A nanobody loop against an acyl carrier protein

The starting design is a 125-residue nanobody that rests its third complementarity-determining loop, CDR3, on a largely helical, acidic surface of the acyl carrier protein from Thermosynechococcus vestitus. Nothing here has been assayed: the structures and all effects on binding are computed predictions.

The target sequence is: MNQSEILEKVKAIVADQLSVDPEKVVPEASFAEDLNADSLDSVELIMALEEEFGVEIPDEEAEKLKTVQDVLDFINNKVAA

The starting nanobody is: QVQLVETGGGLVQTGGSLRLSCKASGRTDSIRTTGWFRQAPGKERDFVAKIIWIDGTTTYADSVKGRFTISRDNASNMVYLLMNNLKPEDTAVYYCAAANFPVRHSTNEVLFSYWGQGTQVTVSS

The predicted pose of the binder on its target:
Amino acid sequence: MNQSEILEKVKAIVADQLSVDPEKVVPEASFAEDLNADSLDSVELIMALEEEFGVEIPDEEAEKLKTVQDVLDFINNKVAA
Amino acid sequence: QVQLVETGGGLVQTGGSLRLSCKASGRTDSIRTTGWFRQAPGKERDFVAKIIWIDGTTTYADSVKGRFTISRDNASNMVYLLMNNLKPEDTAVYYCAAANFPVRHSTNEVLFSYWGQGTQVTVSS
């Protein structure tokens, strides 16, 4: 899966899980400030990402993921390894 | 690994009915949402219906609402699409698709990771 495909899928997952317009899900968007995610939304989003990409995101790592770009960087790093 | 196989397609007259079946095999414990999509010749693949496995929540495209019913048999992991009052514009290849998480608010096919080979439905005038 290339970076363009990862971006498209991450945008779709975030938009679905947070119930926001996909056009708002840009790399610089903040989950809390721009996409209005609360703590429950964040847990469910993390779980969906883990299931879809076959990765594990420990709580310590999850709290560092503040923007869509942070998620993209994490996923790209994990699937490239 | 999940494999999906559609059955039940065929030729039917306008106003008729068909029931499509989707059988999942392999690692079916990972499936959380099953959906149906369709693709008419020369067109993009369109959402038809989805069902979330955990709670049975269903969603339908406006063009099929009231005519099509998606359902799931808990015991067999079978998902069905009952299509009533079929119209020529329903003619398409119908695909069963599955996602690894509850797809709650979107109908975007990107969210579905597993796909069947498709079954042809042809509605004659």
């Amino acid at each position: 899966m290339n970076q363009s495909e990862i971006l498209e899928k991450v945008k779709a997952i975030v938009a679905d899980q947070l119930s926001v317009d996909p056009e708002k899900v840009v790399p610089e968007a903040s989950f809390a400030e721009d996409l209005n995610a609360d703590s429950l939304d964040s847990v469910e989003l993390i779980m969906a990402l883990e299931e879809e990409f076959g990765v594990e995101i420990p709580d310590e790592e999850a709290e560092k993921l503040k923007t869509v770009q942070d998620v993209l960087d994490f996923i790209n790093n994990k699937v490239a390894a | 690994q999940v494999q999906l196989v559609e059955t039940g397609g065929g030729l039917v007259q306008t106003g008729g009915s068909l029931r499509l079946s989707c059988k999942a095999s392999g690692r079916t414990d990972s499936i959380r949402t099953t959906g149906w999509f369709r693709q008419a010749p020369g067109k993009e693949r369109d959402f038809v219906a989805k069902i979330i496995w955990i709670d049975g929540t269903t969603t339908y495209a406006d063009s099929v609402k009231g005519r099509f019913t998606i359902s799931r048999d808990n015991a067999s992991n079978m998902v069905y699409l009952l299509m009533n009052n079929l119209k020529p514009e329903d003619t398409a290849v119908y695909y069963c698709a599955a996602a690894n998480f509850p797809v709650r608010h979107s109908t975007n096919e990107v969210l579905f990771s597993y796909w069947g080979q498709g079954t042809q439905v042809t509605v004659s005038s």

Numbering is sequential along each chain and follows no antibody scheme. The binder's Phe101 lies against target Ile13, Ala48 and Glu52, and its Leu111 against Ala12, Ile13 and Asp16. Between them, the backbones of binder Arg104, His105 and Ser106 hydrogen-bond to target Asp16, and that of Pro102 to target Gln17. Binder Asn100, Val110 and Ser113 complete the interface. Each round alters the best design so far, called the parent sequence, and every swap is in the binder.

The first round makes p.Arg104Lys, where arginine meets target Asp16 through its backbone. Predicted binding is essentially unchanged, so the parent sequence stays. Lysine keeps that bond, leans on target Gln17 and forms a salt bridge with target Glu44, while binder Val110 loses touch with target Glu8. The new charge pair may earn little because both partners must give up favorable contact with water.

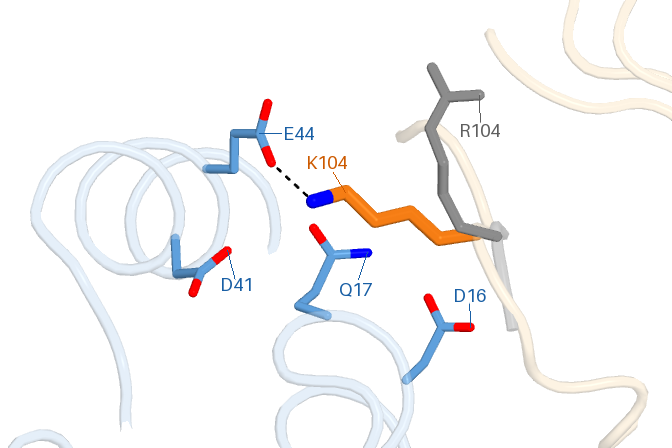
The p.Arg104Lys swap, with the old side chain in gray, the new one in orange and target Asp16, Gln17, Asp41 and Glu44 in blue. Each close-up shows one of several predicted models, with close polar atoms joined by dashes; a bond that most other predictions lack is treated as absent in the text.

Round two combines p.Arg104Leu and p.His105Tyr. Both original residues bond to target Asp16 through the backbone, and the histidine also rests on Asp16 and Ser19. The predicted effect is neutral, and neither swap is kept. The backbone bonds survive, leucine touches target Gln17, and tyrosine lies against Ser19 but no longer against Asp16. In this pairing, at least, position 104 seems not to need a charge.

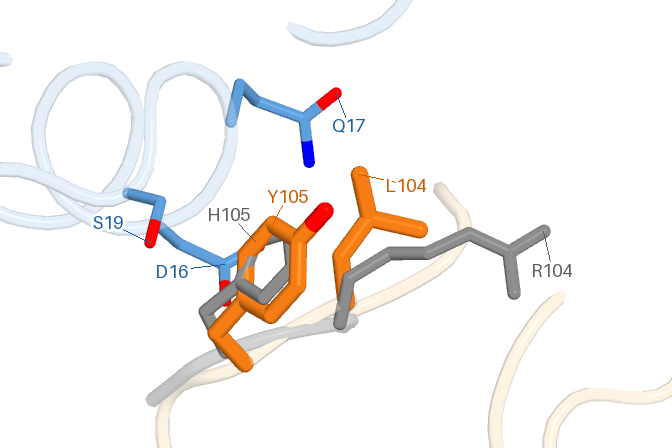
The p.Arg104Leu and p.His105Tyr swaps beside target Asp16, Gln17 and Ser19.

Round three changes the same residues, with their contacts to target Asp16 and Ser19, through p.Arg104Tyr and p.His105Ser. This variant is predicted to bind more weakly and is set aside. It cannot be placed reliably on the target, so its contacts are unknown. Loss of the histidine ring is a possible cause, but the two swaps cannot be separated.

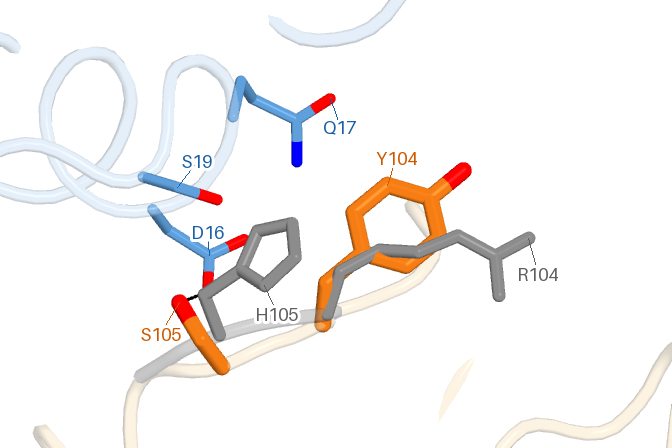
The p.Arg104Tyr and p.His105Ser swaps with target Asp16, Gln17 and Ser19.

In round four, p.Ser106Lys replaces a small residue that touches target Asp16 and bonds to it through the backbone. The design is predicted to bind more tightly and becomes the parent sequence. Lysine retains both interactions, lies along target Ala15 and hydrogen-bonds to the backbone of target Val20, although binder Val110 lets go of Glu8. Reach is the likely advantage, since lysine offers a hydrocarbon stem for packing and a hydrogen-bond donor at its tip.

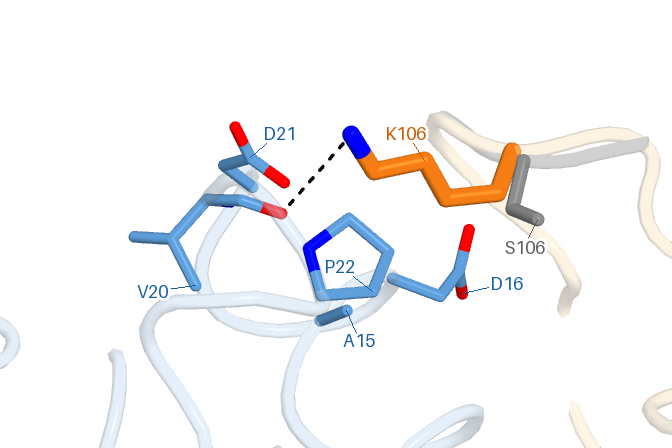
The p.Ser106Lys swap near target Ala15, Asp16, Val20, Asp21 and Pro22.

Round five applies p.Lys106Tyr to this lysine, which contacts target Ala15, Asp16 and Val20. The prediction hardly moves, and lysine stays. Tyrosine reproduces those interactions, including the bond to the Val20 backbone, and also touches target Pro22. A ring ending in a hydroxyl can apparently do the same job, which suggests that positive charge is dispensable here.

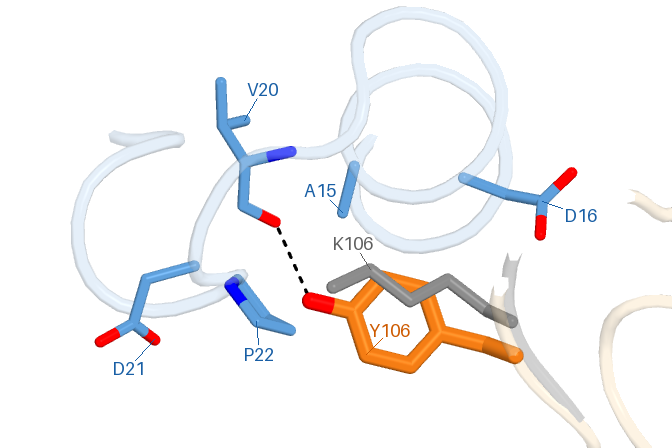
The p.Lys106Tyr swap alongside target Ala15, Asp16, Val20 and Pro22.

Round six makes p.Lys106Ala at the same contact with target Ala15, Asp16 and Val20. The predicted effect is strongly negative. Alanine holds on to Asp16 but reaches neither Ala15 nor Val20, supporting the idea that these more distant contacts give lysine its value.

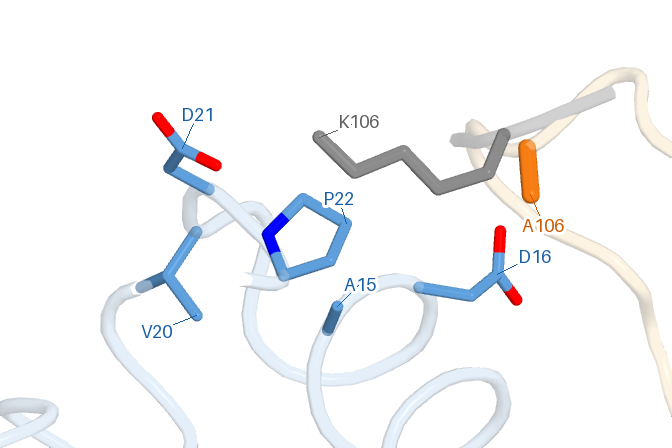
The p.Lys106Ala swap with target Ala15, Asp16, Val20 and Pro22.

Round seven introduces p.His105Thr, where histidine lies against target Asp16 and Ser19 and makes a backbone bond to Asp16. The variant is predicted to bind much more weakly. Threonine adds a hydrogen bond to Asp16, and binder Arg104 gains a salt bridge with target Glu44. However, the Ser19 contact disappears, and binder Lys106 loses its hold on target Ala15 and Asp16. Threonine branches close to the backbone and may distort the loop, costing its neighbor more than the new bonds repay.

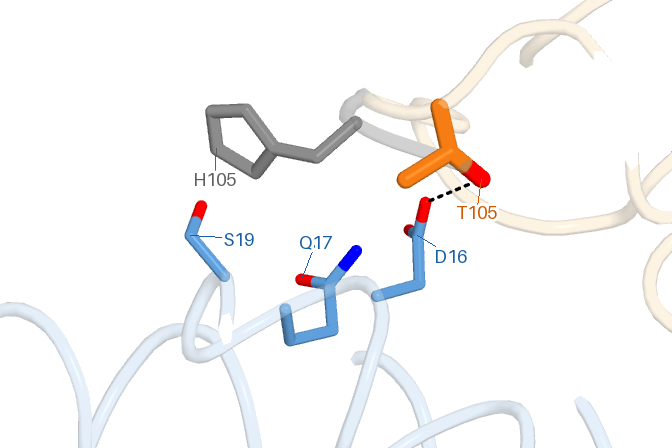
The p.His105Thr swap beside target Asp16, Gln17 and Ser19.

In round eight, p.Phe112Tyr adds a hydroxyl to a CDR3 ring that has no persistent contact with the target. The predicted effect is positive, and Tyr112 joins Lys106 in the parent sequence. Tyrosine makes no lasting contact either, but binder Asn100 now hydrogen-bonds to target Glu52, and the backbone of binder Val110 to target Lys9. The benefit is presumably indirect, perhaps a change in how the loop settles.

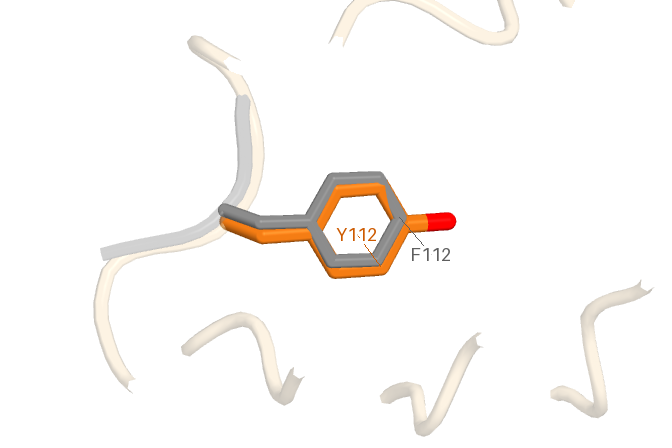
The p.Phe112Tyr swap, with no target residue near enough to be drawn.

Round nine tests p.Arg104Asn, at a residue whose only steady contact is its backbone bond to target Asp16. Much weaker binding is predicted. Asparagine keeps that bond, but binder His105 no longer rests on Asp16, and binder Val110 loses its bond to target Lys9. Since lysine is tolerated here, as is leucine alongside Tyr105, a short polar side chain may support the loop less well than one with more aliphatic carbon.

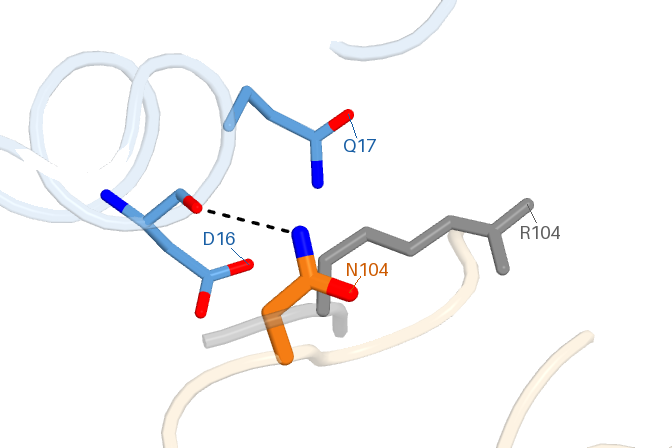
The p.Arg104Asn swap near target Asp16 and Gln17.

Round ten brings p.Phe101Val to the ring that sits against target Ile13, Ala48 and Glu52. The predicted effect is large and negative, and no dependable binding arrangement emerges. Valine is also hydrophobic, but is probably too short to span these helical residues as phenylalanine does.

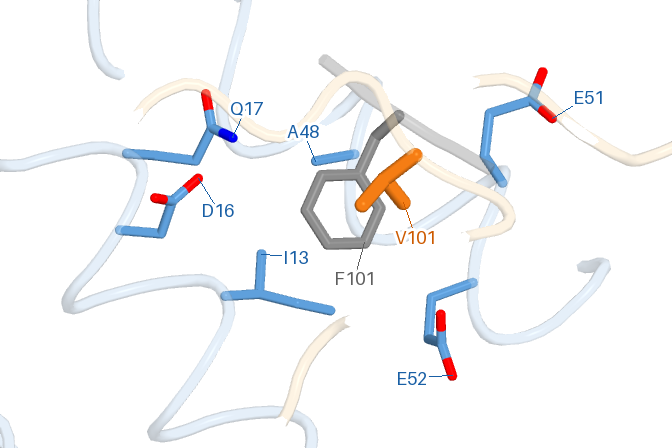
The p.Phe101Val swap among target Ile13, Gln17, Ala48, Glu51 and Glu52.

Round eleven pairs p.Asn100Lys with p.Val110Ile. The asparagine touches target Glu51 and hydrogen-bonds to Glu52, while the valine's backbone bonds to target Lys9. The resulting design is predicted to bind more tightly, so both swaps enter the parent sequence. Lys100 keeps the Glu51 contact without the Glu52 bond, and Ile110 trades the backbone bond for packing against Glu8 and Lys9. A hydrogen bond from binder Ser113 to target Lys9 is also lost. Isoleucine's extra bulk may help, as may a positive charge near the glutamates, though no salt bridge appears and neither swap can be credited alone.

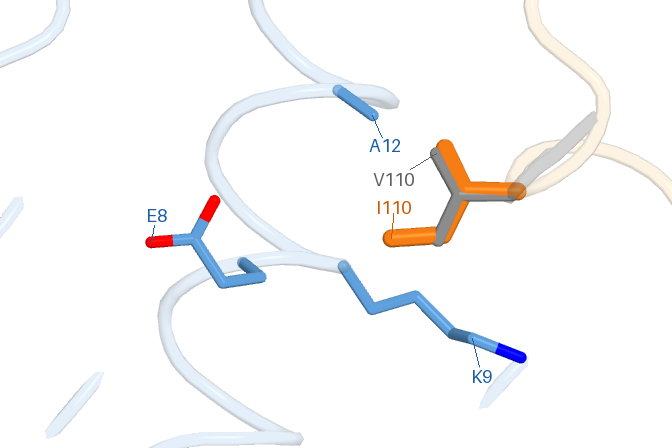
The p.Val110Ile swap beside target Glu8, Lys9 and Ala12.

Round twelve combines p.Phe101Lys, at the contact with target Ile13, Ala48 and Glu52, and p.Lys106Ile, at the contact with target Ala15, Asp16 and Val20. This nanobody is predicted to bind far more weakly, and its position on the target is uncertain. Either swap could be responsible: one brings a charge to a partly hydrophobic patch, and the other removes the donor that reaches Val20.

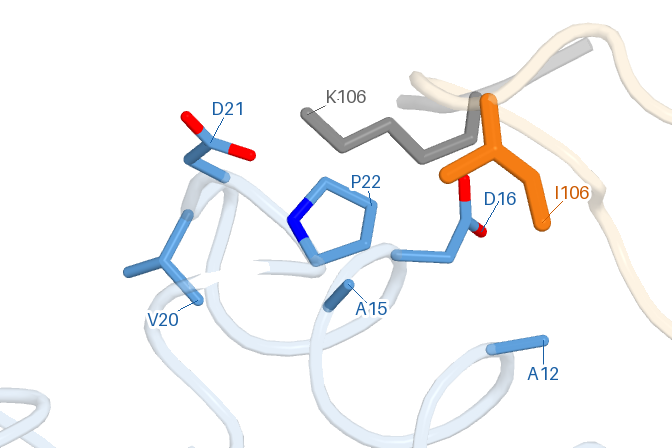
The p.Lys106Ile swap with target Ala12, Ala15, Asp16, Val20 and Pro22.

Round thirteen tries p.Phe101Val in the current parent sequence, where the ring still meets target Ile13, Ala48 and Glu52. Once more the predicted effect is strongly negative, with no trustworthy model of the complex. Lys100 and Ile110 apparently cannot make up for the missing ring.

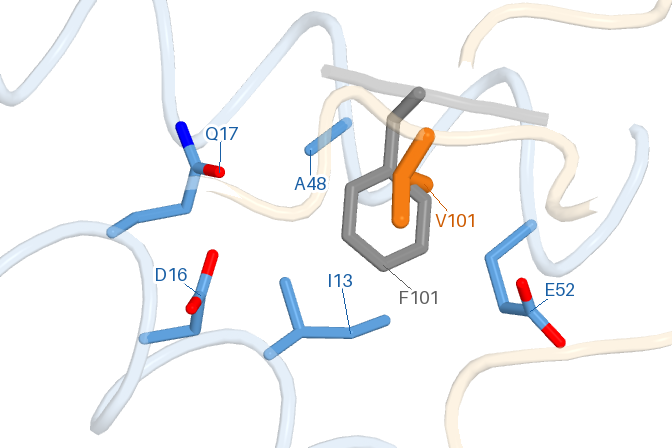
The p.Phe101Val swap near target Ile13, Asp16, Gln17, Ala48 and Glu52.

In round fourteen, p.Lys100Asn and p.Lys106Ser restore two starting residues. The first lysine touches target Glu51, and the second Ala15, Asp16 and Val20. The prediction is for much weaker binding. Asn100 recovers its bond to target Glu52, but Ser106 contacts only Asp16, and binder His105 stops packing against that residue. Rounds four and six suggest that shortening residue 106 explains at least part of the loss, while the share of position 100 remains unresolved.

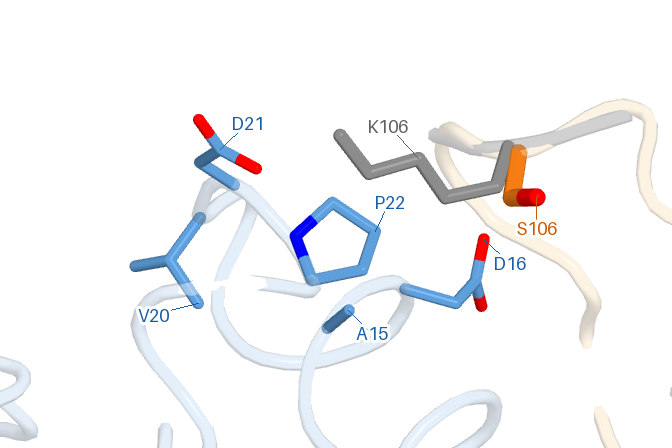
The p.Lys106Ser swap alongside target Ala15, Asp16, Val20 and Pro22.

Round fifteen makes p.His105Asn, exchanging the ring that rests on target Asp16 and Ser19 for an amide. The design is predicted to bind much more weakly. Its placement is too uncertain for contacts to be read. Asparagine can mimic some of histidine's hydrogen bonding, so this result, together with those for threonine and the paired serine and tyrosine swaps, suggests that the ring itself matters.

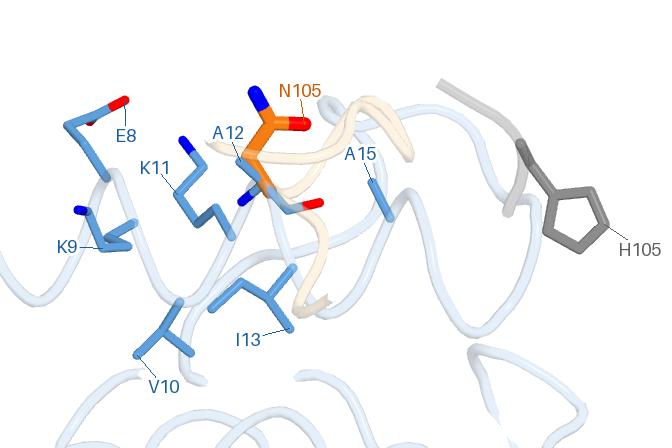
The p.His105Asn variant laid onto the parent sequence's pose, with target residues including Glu8, Lys9, Ala12, Ile13 and Ala15.

Round sixteen applies p.Ser113Gly to a serine that hydrogen-bonds to target Glu52. A large negative effect is predicted. Glycine makes no lasting contact with the target, and binder Lys100 comes away from target Glu51. The missing hydroxyl is the simplest explanation, though a more flexible backbone may add to the cost.

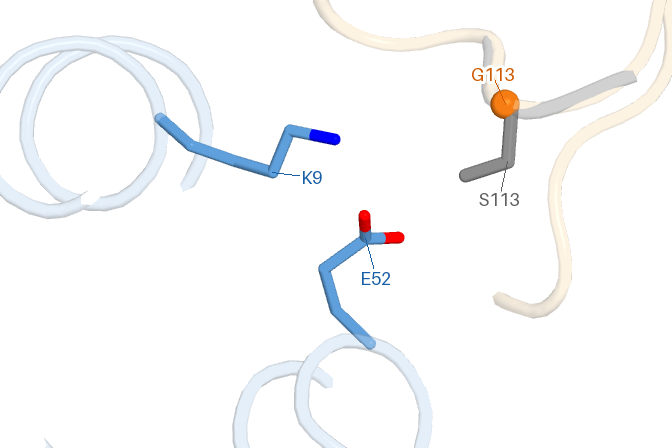
The p.Ser113Gly swap with target Lys9 and Glu52.

In round seventeen, p.Lys106Arg replaces the lysine that lies along target Ala15 and Asp16 and bonds to the Val20 backbone. The variant is predicted to bind far more weakly. Arginine keeps the charge and the interactions with Asp16 and Val20, losing only the packing against Ala15. That contact, shared by lysine and tyrosine, may therefore be important, although so small a change does not fully explain so large a loss.

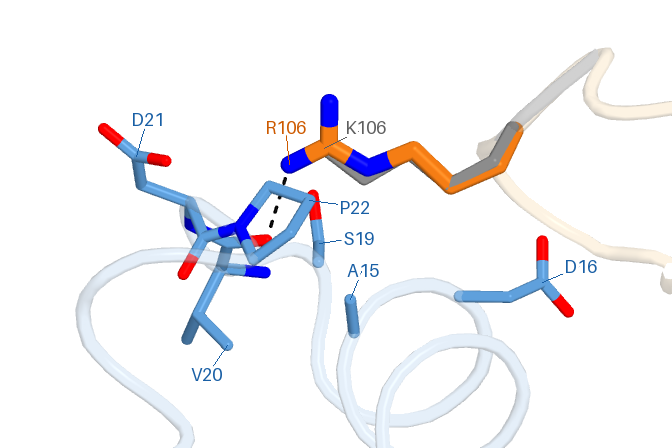
The p.Lys106Arg swap among target Ala15, Asp16, Ser19, Val20 and Pro22.

Round eighteen introduces p.Phe101Leu at the ring facing target Ile13, Ala48 and Glu52. The predicted effect is sharply negative, and the binder finds no well-defined position. Leucine is larger than valine yet also falls short, which suggests that this patch needs the broad, flat shape of phenylalanine as well as its hydrophobicity.

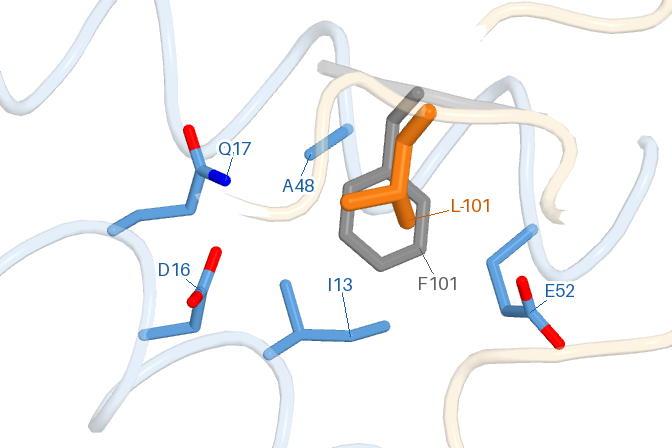
The p.Phe101Leu swap beside target Ile13, Asp16, Gln17, Ala48 and Glu52.

Round nineteen makes p.Ser113Pro at the serine bonded to target Glu52. This design is predicted to bind much more weakly, and its contacts cannot be assigned with confidence. Like glycine, proline lacks the hydroxyl, and its ring may also force an unsuitable backbone shape. That both a flexible and a rigid replacement fare poorly points to the hydrogen bond as the likely common factor.

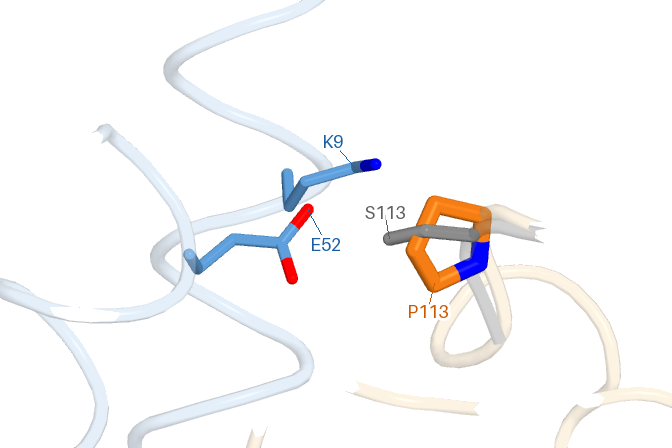
The p.Ser113Pro variant laid onto the parent sequence's pose, with target Lys9 and Glu52.

The best design overall is the one from round eleven, carrying p.Asn100Lys, p.Ser106Lys, p.Val110Ile and p.Phe112Tyr. It is predicted to bind much more tightly than the starting nanobody, and its interface is modelled with confidence.

Its sequence is: QVQLVETGGGLVQTGGSLRLSCKASGRTDSIRTTGWFRQAPGKERDFVAKIIWIDGTTTYADSVKGRFTISRDNASNMVYLLMNNLKPEDTAVYYCAAAKFPVRHKTNEILYSYWGQGTQVTVSS

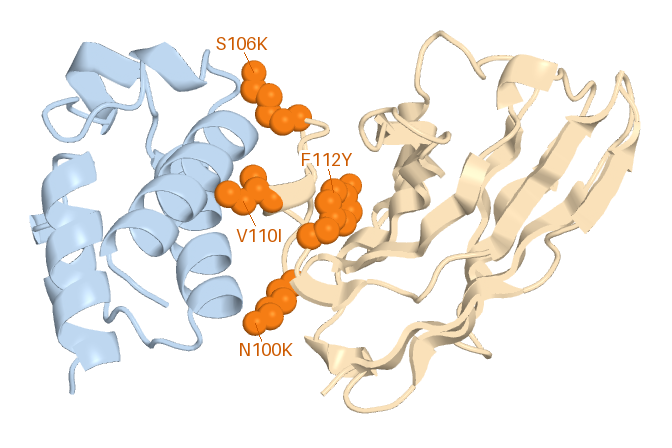
The whole final complex, with the target in pale blue, the binder in pale orange and the side chains that differ from the start as orange spheres.

Against this target, the predictions favor a CDR3 whose backbone bonds to target Asp16 and Gln17, with phenylalanine at 101 covering target Ile13, Ala48 and Glu52. Binder Leu111 packs nearby, although it is never varied. Position 106 does best with a side chain that both lies against target Ala15 and donates a hydrogen bond to the Val20 backbone, as lysine and tyrosine do. Position 105 appears to prefer a ring against target Ser19, position 104 accepts arginine or lysine, and position 113 favors a serine bonded to target Glu52. Tyrosine at 112 seems to help indirectly, while lysine at 100 and isoleucine at 110 are supported as a pair.

The predictions argue against valine or leucine at 101, asparagine at 104, small polar residues at 105, short side chains or arginine at 106, and glycine or proline at 113. Although the target surface is acidic, an added salt bridge or hydrogen bond does not by itself secure tighter predicted binding. The favored side chains fit their own patch of the target while leaving the loop seated around Asp16.